Nanobody substitutions against an Xre/MbcA/ParS-like antitoxin

A glutamate near the end of the target chain stood out in this site, a charged side chain set in a helix between a valine and a glycine. The target was an antitoxin Xre/MbcA/ParS-like toxin-binding domain-containing protein, and the binder was a nanobody (VHH) of 126 residues. All structures and binding effects described here were computed, and none was measured.

Target sequence: MLAEVLRDHGYTAYRVRLRSLLDIPESATDFEIHTRITQGFPAARLMQLTEAGVVTPLERDQIIPLRTLKSRIERDQPLTVEESDRFFRAAHITAMAEAVFGDREKARRWLSKPKERFSGLTPMQMLTTQQGTAQVEEMLLQIVEGLAL

Starting nanobody: EVQLVESGGGVVQPGGSLRLSCAASGFTLSRNNMYWYRQAAGIERELIASILFFGGTNYVDSVKGRFTISRDNSENTMYLQMNSLRAEDTGLYYCAKGPPLTFWEYFLGVPGEYVWGQGTLVTVSS

Numbering ran sequentially along each chain, with no antibody scheme, making that glutamate Glu145. Every substitution was in the binder, whose variable loops are called CDR1, CDR2 and CDR3. Each candidate was made from the best design so far, the reference, and compared with it.

1. Tyr106Trp and Tyr114Ser, both in CDR3, together ranked worse than the starting design. One enlarged an aromatic side chain, and the other replaced a ring with a small polar group. Neither design could be placed reliably on the target, so contacts offered no explanation, and the two effects could not be separated.

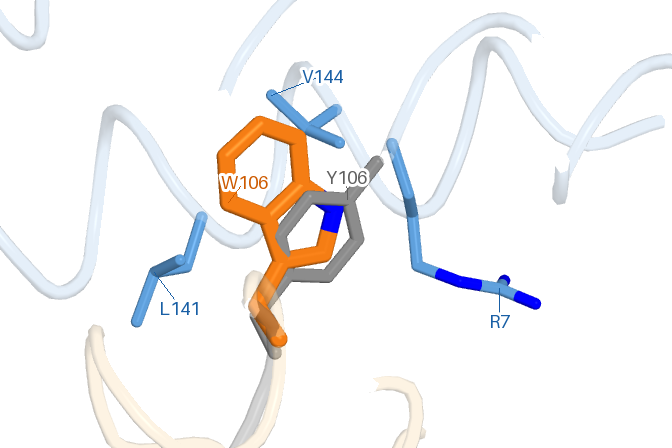
Tyr106Trp is shown with the old side chain in gray, the new one in orange, and target Arg7, Leu141 and Val144 in blue. Here and below, any dashes link polar atoms that lie close in one sampled model; the text counts only contacts that most of the models share.

2. Tyr106Ser, alone in CDR3, was predicted to be harmful. Serine kept a hydroxyl but gave up the ring's reach and surface. With the binder's placement still uncertain, no particular contact could be blamed.

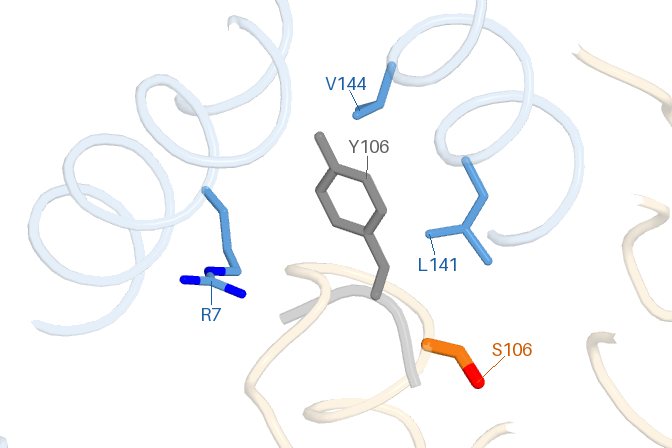
Tyr106Ser is shown with target Arg7, Leu141 and Val144.

3. With Leu52Tyr in CDR2, the candidate ranked worse. A branched aliphatic side chain became a larger, partly polar aromatic one, but there was no dependable model of the complex to show why this mattered.

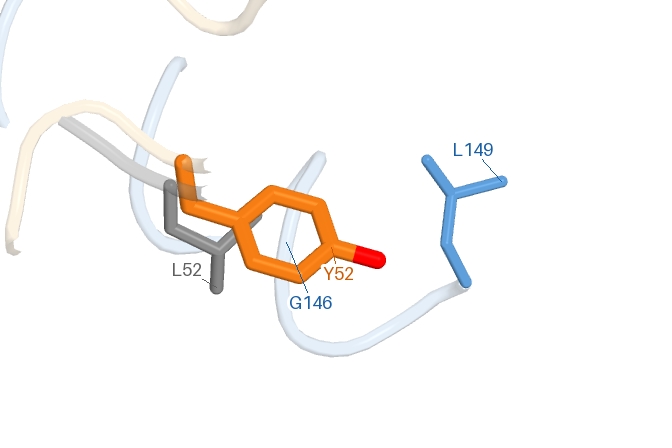
Leu52Tyr is shown with target Gly146 and Leu149.

4. Tyr35Phe in CDR1 was predicted to be harmful. Only the hydroxyl was removed, which suggested a use for that group, although the unsettled binding geometry identified no partner for it.

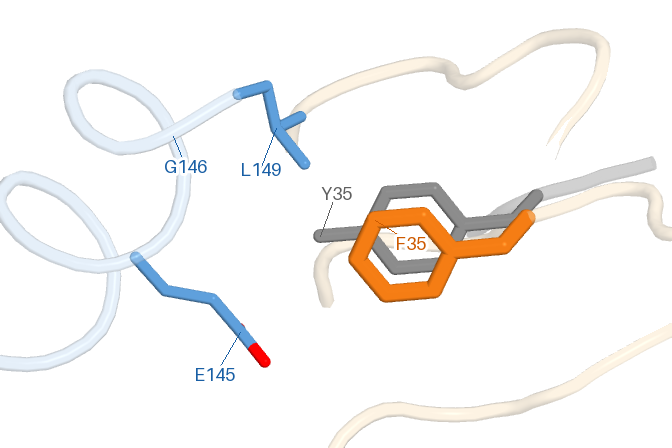
Tyr35Phe is shown with target Glu145, Gly146 and Leu149.

5. Gly109Leu in CDR3 left the ranking about the same. The new leucine only grazed target Arg7, apparently too marginal a contact to matter. The starting design remained the reference.

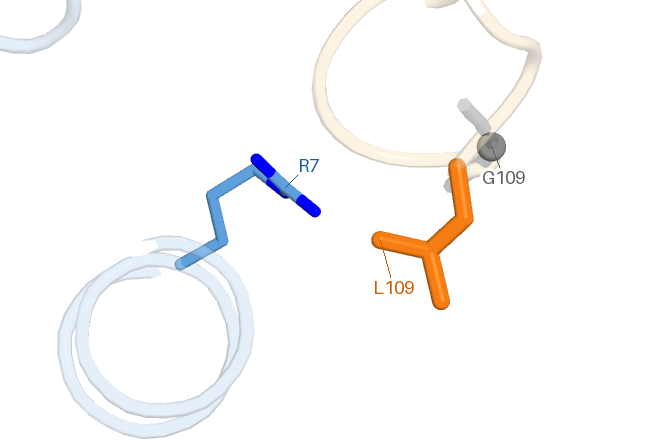
Gly109Leu is shown with target Arg7.

6. Gly98Leu, near the beginning of CDR3, ranked far better and was carried forward. The binder now had a defined position on the target, with Leu98 lying against target Glu145. Although glutamate ends in a charge, its methylene groups offer surface to a nonpolar neighbour. That packing may have helped, as may the stiffening of a loop that had lost a flexible glycine.

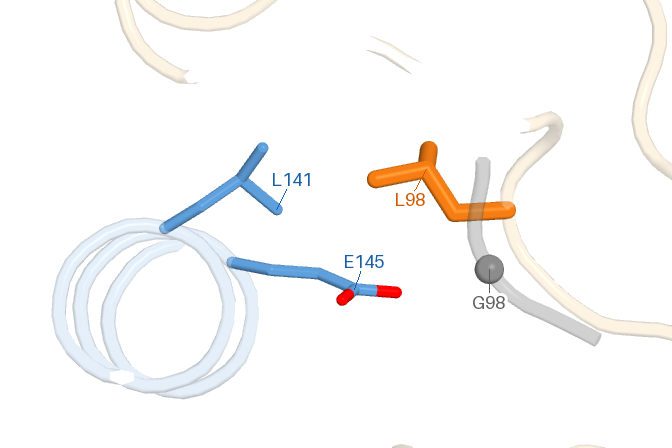
Gly98Leu is shown with target Leu141 and Glu145.

7. Phe54Gln in CDR2 and Pro99Val in CDR3 were jointly predicted to be helpful, and both entered the reference. Neither old residue had touched the target consistently. Gln54 now brushed target Ile143, while Val99 found no lasting partner. Elsewhere, binder Phe103 left target Val100, Leu140 and Leu141 for Tyr14 and His92, and binder Tyr106 came to rest against target Arg7. CDR3 seemed to have settled differently, bringing ring against ring, but neither substitution could be credited alone.

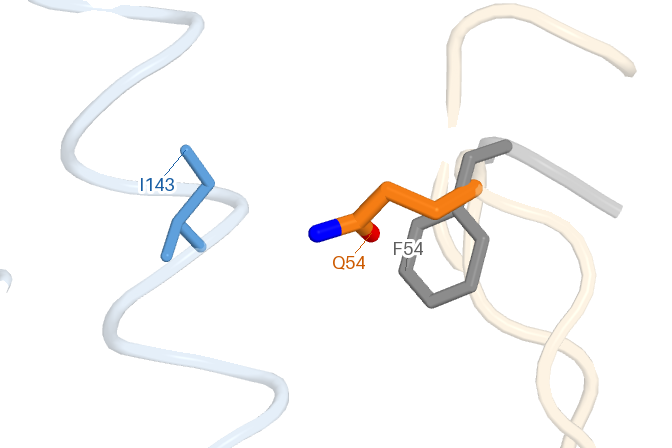
Phe54Gln is shown with target Ile143.

8. Asn33Asp in CDR1 ranked far worse. Asn33 had hydrogen-bonded to the backbone of target Gln142 and to target Glu145, against which it also packed. After the substitution, the binder could no longer be placed with confidence. Aspartate has nearly the same shape but lacks the amide's hydrogen-bond donor, and its negative charge probably repelled the glutamate.

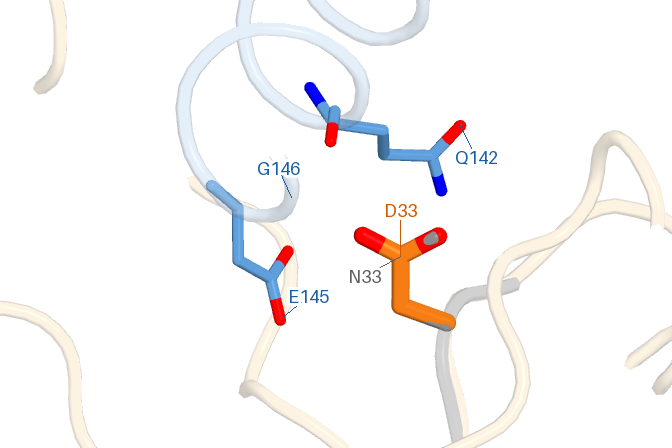
Asn33Asp is laid onto the reference's pose, with target Gln142, Glu145 and Gly146.

9. The CDR1 substitution Tyr35Ala was predicted to be harmful. Tyrosine had formed a hydrogen bond to target Glu145 and lain against both it and Leu149, whereas alanine held no steady contact. Binder Asn33 and Leu47 now packed against target Leu149, and binder Ser50 hydrogen-bonded to its backbone. However, binder Asn33, Trp104 and Phe107 lost their packing with target Glu145, Tyr11 and Arg7, respectively. The new contacts apparently could not make up for these losses.

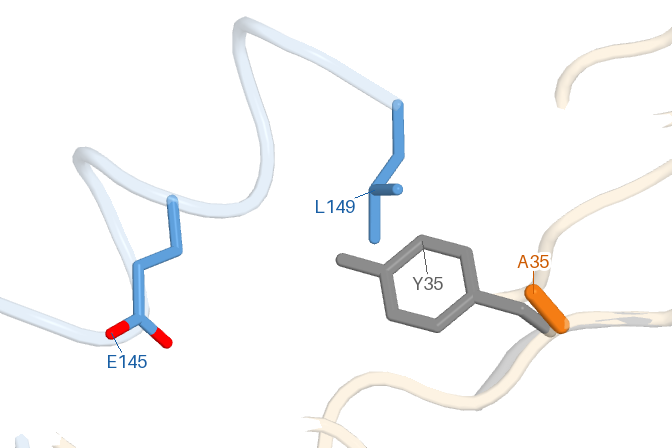
Tyr35Ala is shown with target Glu145 and Leu149.

10. The candidate carrying Phe103Leu in CDR3 ranked far worse. The phenyl ring had nestled against target Tyr14, His92 and Met96, and leucine kept only the latter two. Binder Phe107 shifted from target Arg7 to Tyr14. Since leucine is also hydrophobic, this patch probably favored the size and flat face of an aromatic ring.

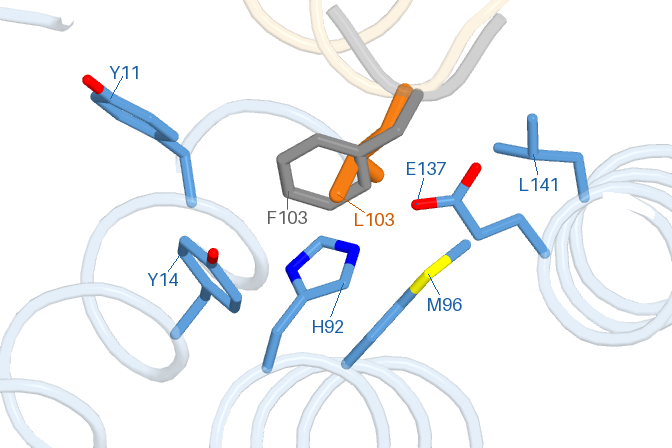
Phe103Leu is shown with target residues including Tyr14, His92 and Met96.

11. Ser50Asp in CDR2, combined with Phe103Val in CDR3, was predicted to be very harmful. Val103 touched target Met96 and Glu137 but missed Tyr14 and His92. Asp50 packed against target Leu149, which serine had only skimmed, and binder Leu47 and Asn58 joined it there as Tyr35 lost that contact. At target Arg7, binder Tyr106 gained a backbone hydrogen bond while Phe107 lost its packing. The result fitted a need for the ring at position 103, though the aspartate's share was unknown.

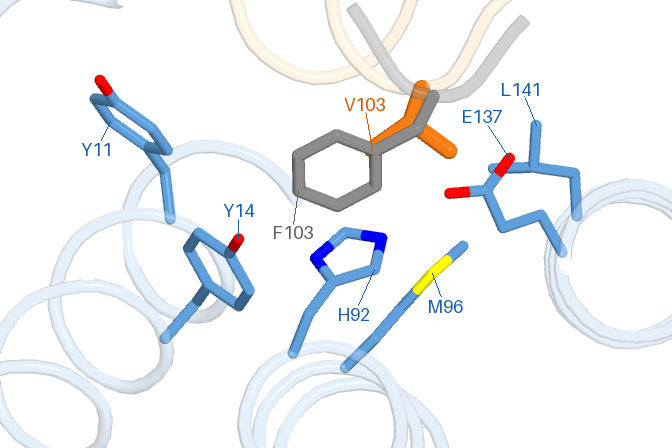
Phe103Val is shown with target residues including Tyr14, His92, Met96 and Glu137.

12. Tyr106Gly in CDR3 ranked worse. Tyrosine had spanned target Arg7, Leu141 and Val144, while glycine scarcely reached Leu141. Binder Phe107 again traded target Arg7 for Tyr14. Losing a ring that bridged two target helices was a likely cause, and added backbone flexibility may have contributed.

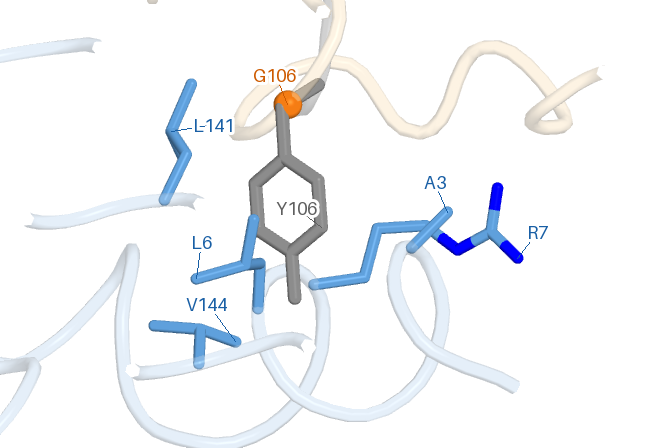
Tyr106Gly is shown with target residues including Arg7, Leu141 and Val144.

13. Pairing Asn33Leu in CDR1 with Phe107Ser in CDR3 gave a candidate that ranked far worse. In the reference, Asn33 had hydrogen-bonded to target Gln142 and Glu145, and Phe107 had rested on target Arg7 and Tyr11. The candidate had no reliable placement. Leucine's side chain could not form those bonds and serine offered little packing surface, so either change might have been responsible.

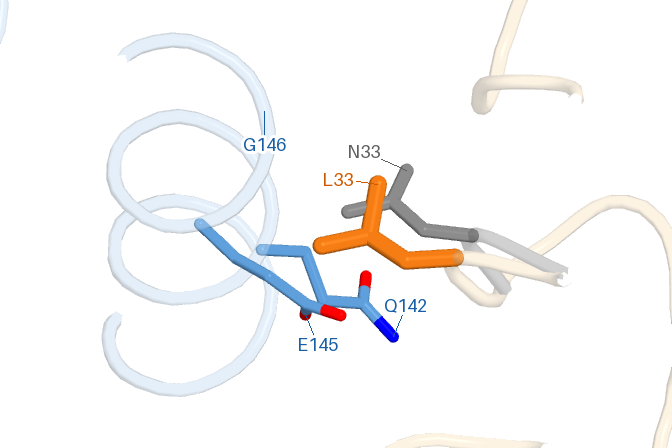
Asn33Leu is laid onto the reference's pose, with target Gln142, Glu145 and Gly146.

14. Asn33Lys and Phe107Tyr, at the same two positions, were predicted to be very harmful. Again no trustworthy arrangement of the complex emerged. Lysine might have seemed a natural partner for target Glu145, but it was perhaps too long for the space that asparagine had occupied. Tyrosine added only a hydroxyl, yet its effect was not isolated.

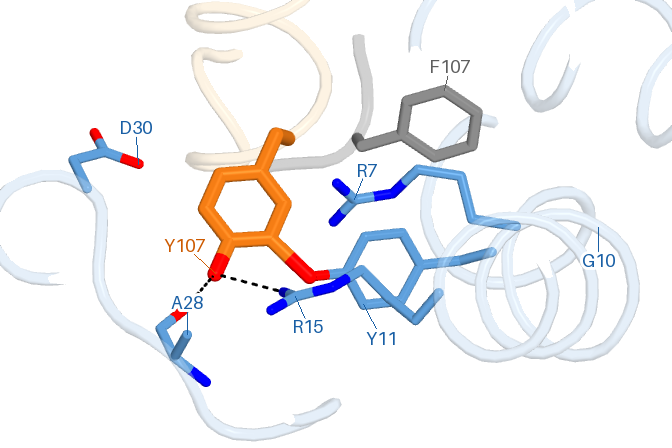
Phe107Tyr is shown with target residues including Arg7, Gly10 and Tyr11.

15. With Tyr35Gly in CDR1, the design ranked far worse. The hydrogen bond to target Glu145 and the packing against Glu145 and Leu149 disappeared, and binder Asn32 also lost its hydrogen bond to target Gln142. Glycine may have loosened the neighbouring backbone, which would explain a larger penalty than alanine's.

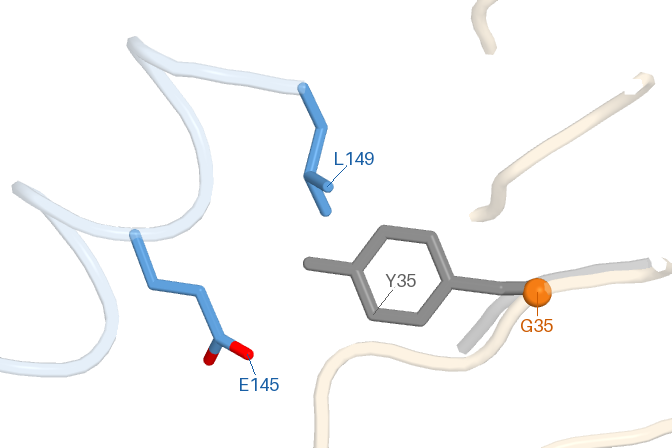
Tyr35Gly is shown with target Glu145 and Leu149.

16. Arg31Tyr in CDR1 was predicted to be helpful and joined the reference. Both residues hydrogen-bonded through their backbone to target Arg117 and Gln142, and both packed against Arg117, so the contacts alone did not explain the gain. Plausibly, tyrosine relieved repulsion between two arginines and offered an aromatic face to the target's positive charge.

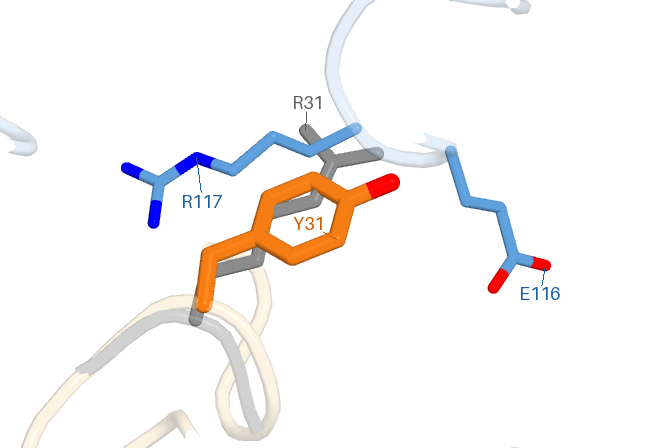
Arg31Tyr is shown with target Glu116 and Arg117.

17. Asn33His in CDR1 ranked worse. Histidine kept the hydrogen bond to the backbone of target Gln142, added one to that of Gly146, and packed against both residues and Glu145. It lost the hydrogen bond to Glu145, however, and binder Leu52 came away from target Gly146. A compact amide bonded to the glutamate seemed to be worth more than the ring's wider contact.

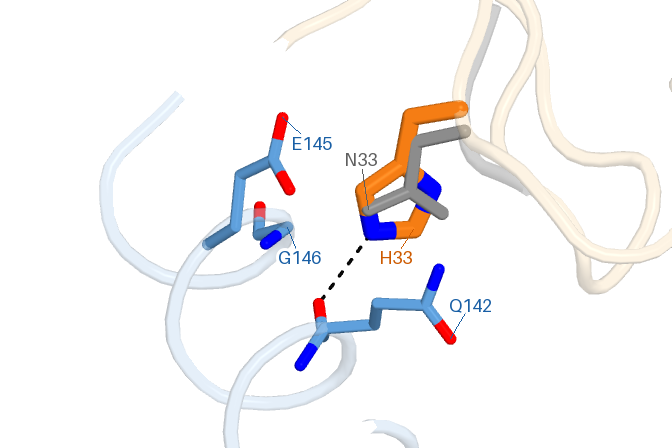
Asn33His is shown with target Gln142, Glu145 and Gly146.

18. Phe107His in CDR3 was predicted to be harmless, ranking about the same, and was not carried forward. Histidine stayed against target Tyr11 but let go of Arg7, while binder Phe103 gained contact with Tyr11. A smaller, more polar ring appeared adequate here, perhaps because the gain offset the loss.

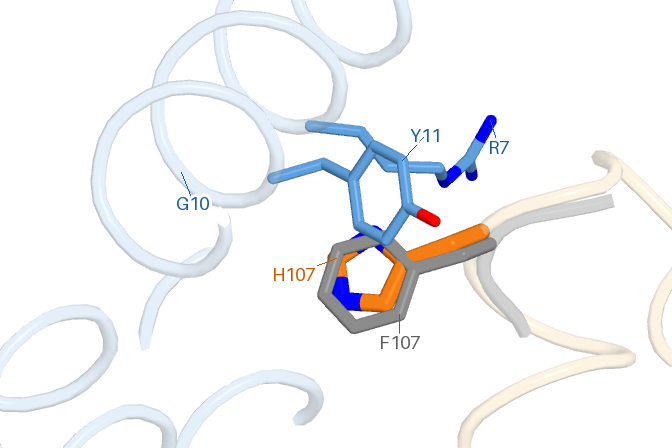
Phe107His is shown with target Arg7, Gly10 and Tyr11.

The best design overall was candidate 16, which carried Arg31Tyr, Phe54Gln, Gly98Leu and Pro99Val. It ranked far better than the start, and its interface was predicted with confidence.

Final nanobody: EVQLVESGGGVVQPGGSLRLSCAASGFTLSYNNMYWYRQAAGIERELIASILFQGGTNYVDSVKGRFTISRDNSENTMYLQMNSLRAEDTGLYYCAKLVPLTFWEYFLGVPGEYVWGQGTLVTVSS

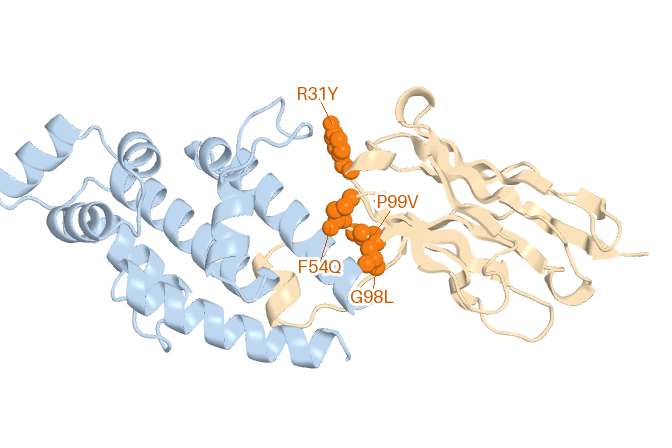
The whole final complex is shown with the target in pale blue, the binder in pale orange, and side chains that differ from the start as orange spheres.

The predictions favored a binder that surrounded target Glu145 with hydrogen-bond donors and close packing: a short amide at position 33, a tyrosine with both ring and hydroxyl at 35, and leucine rather than glycine at 98. Binder Asn32, Asn33 and the backbone of residue 31 hydrogen-bonded to target Gln142, and tyrosine at 31 was preferred to arginine beside target Arg117. In CDR2, Leu52 covered target Gly146. Binder Phe53 lay against target Met139, Gln142 and Ile143, and binder Pro100 against target Glu138, though neither was varied.

The predictions also favored aromatic side chains in CDR3: phenylalanine at 103 against target Tyr14, His92 and Met96, and tyrosine at 106 across target Arg7, Leu141 and Val144. Target Tyr11 met the binder's untested Trp104 and its position 107, where phenylalanine and histidine served about equally. They argued against shrinking the side chains at 35, 103 or 106 and against replacing Asn33, particularly with an acid facing target Glu145.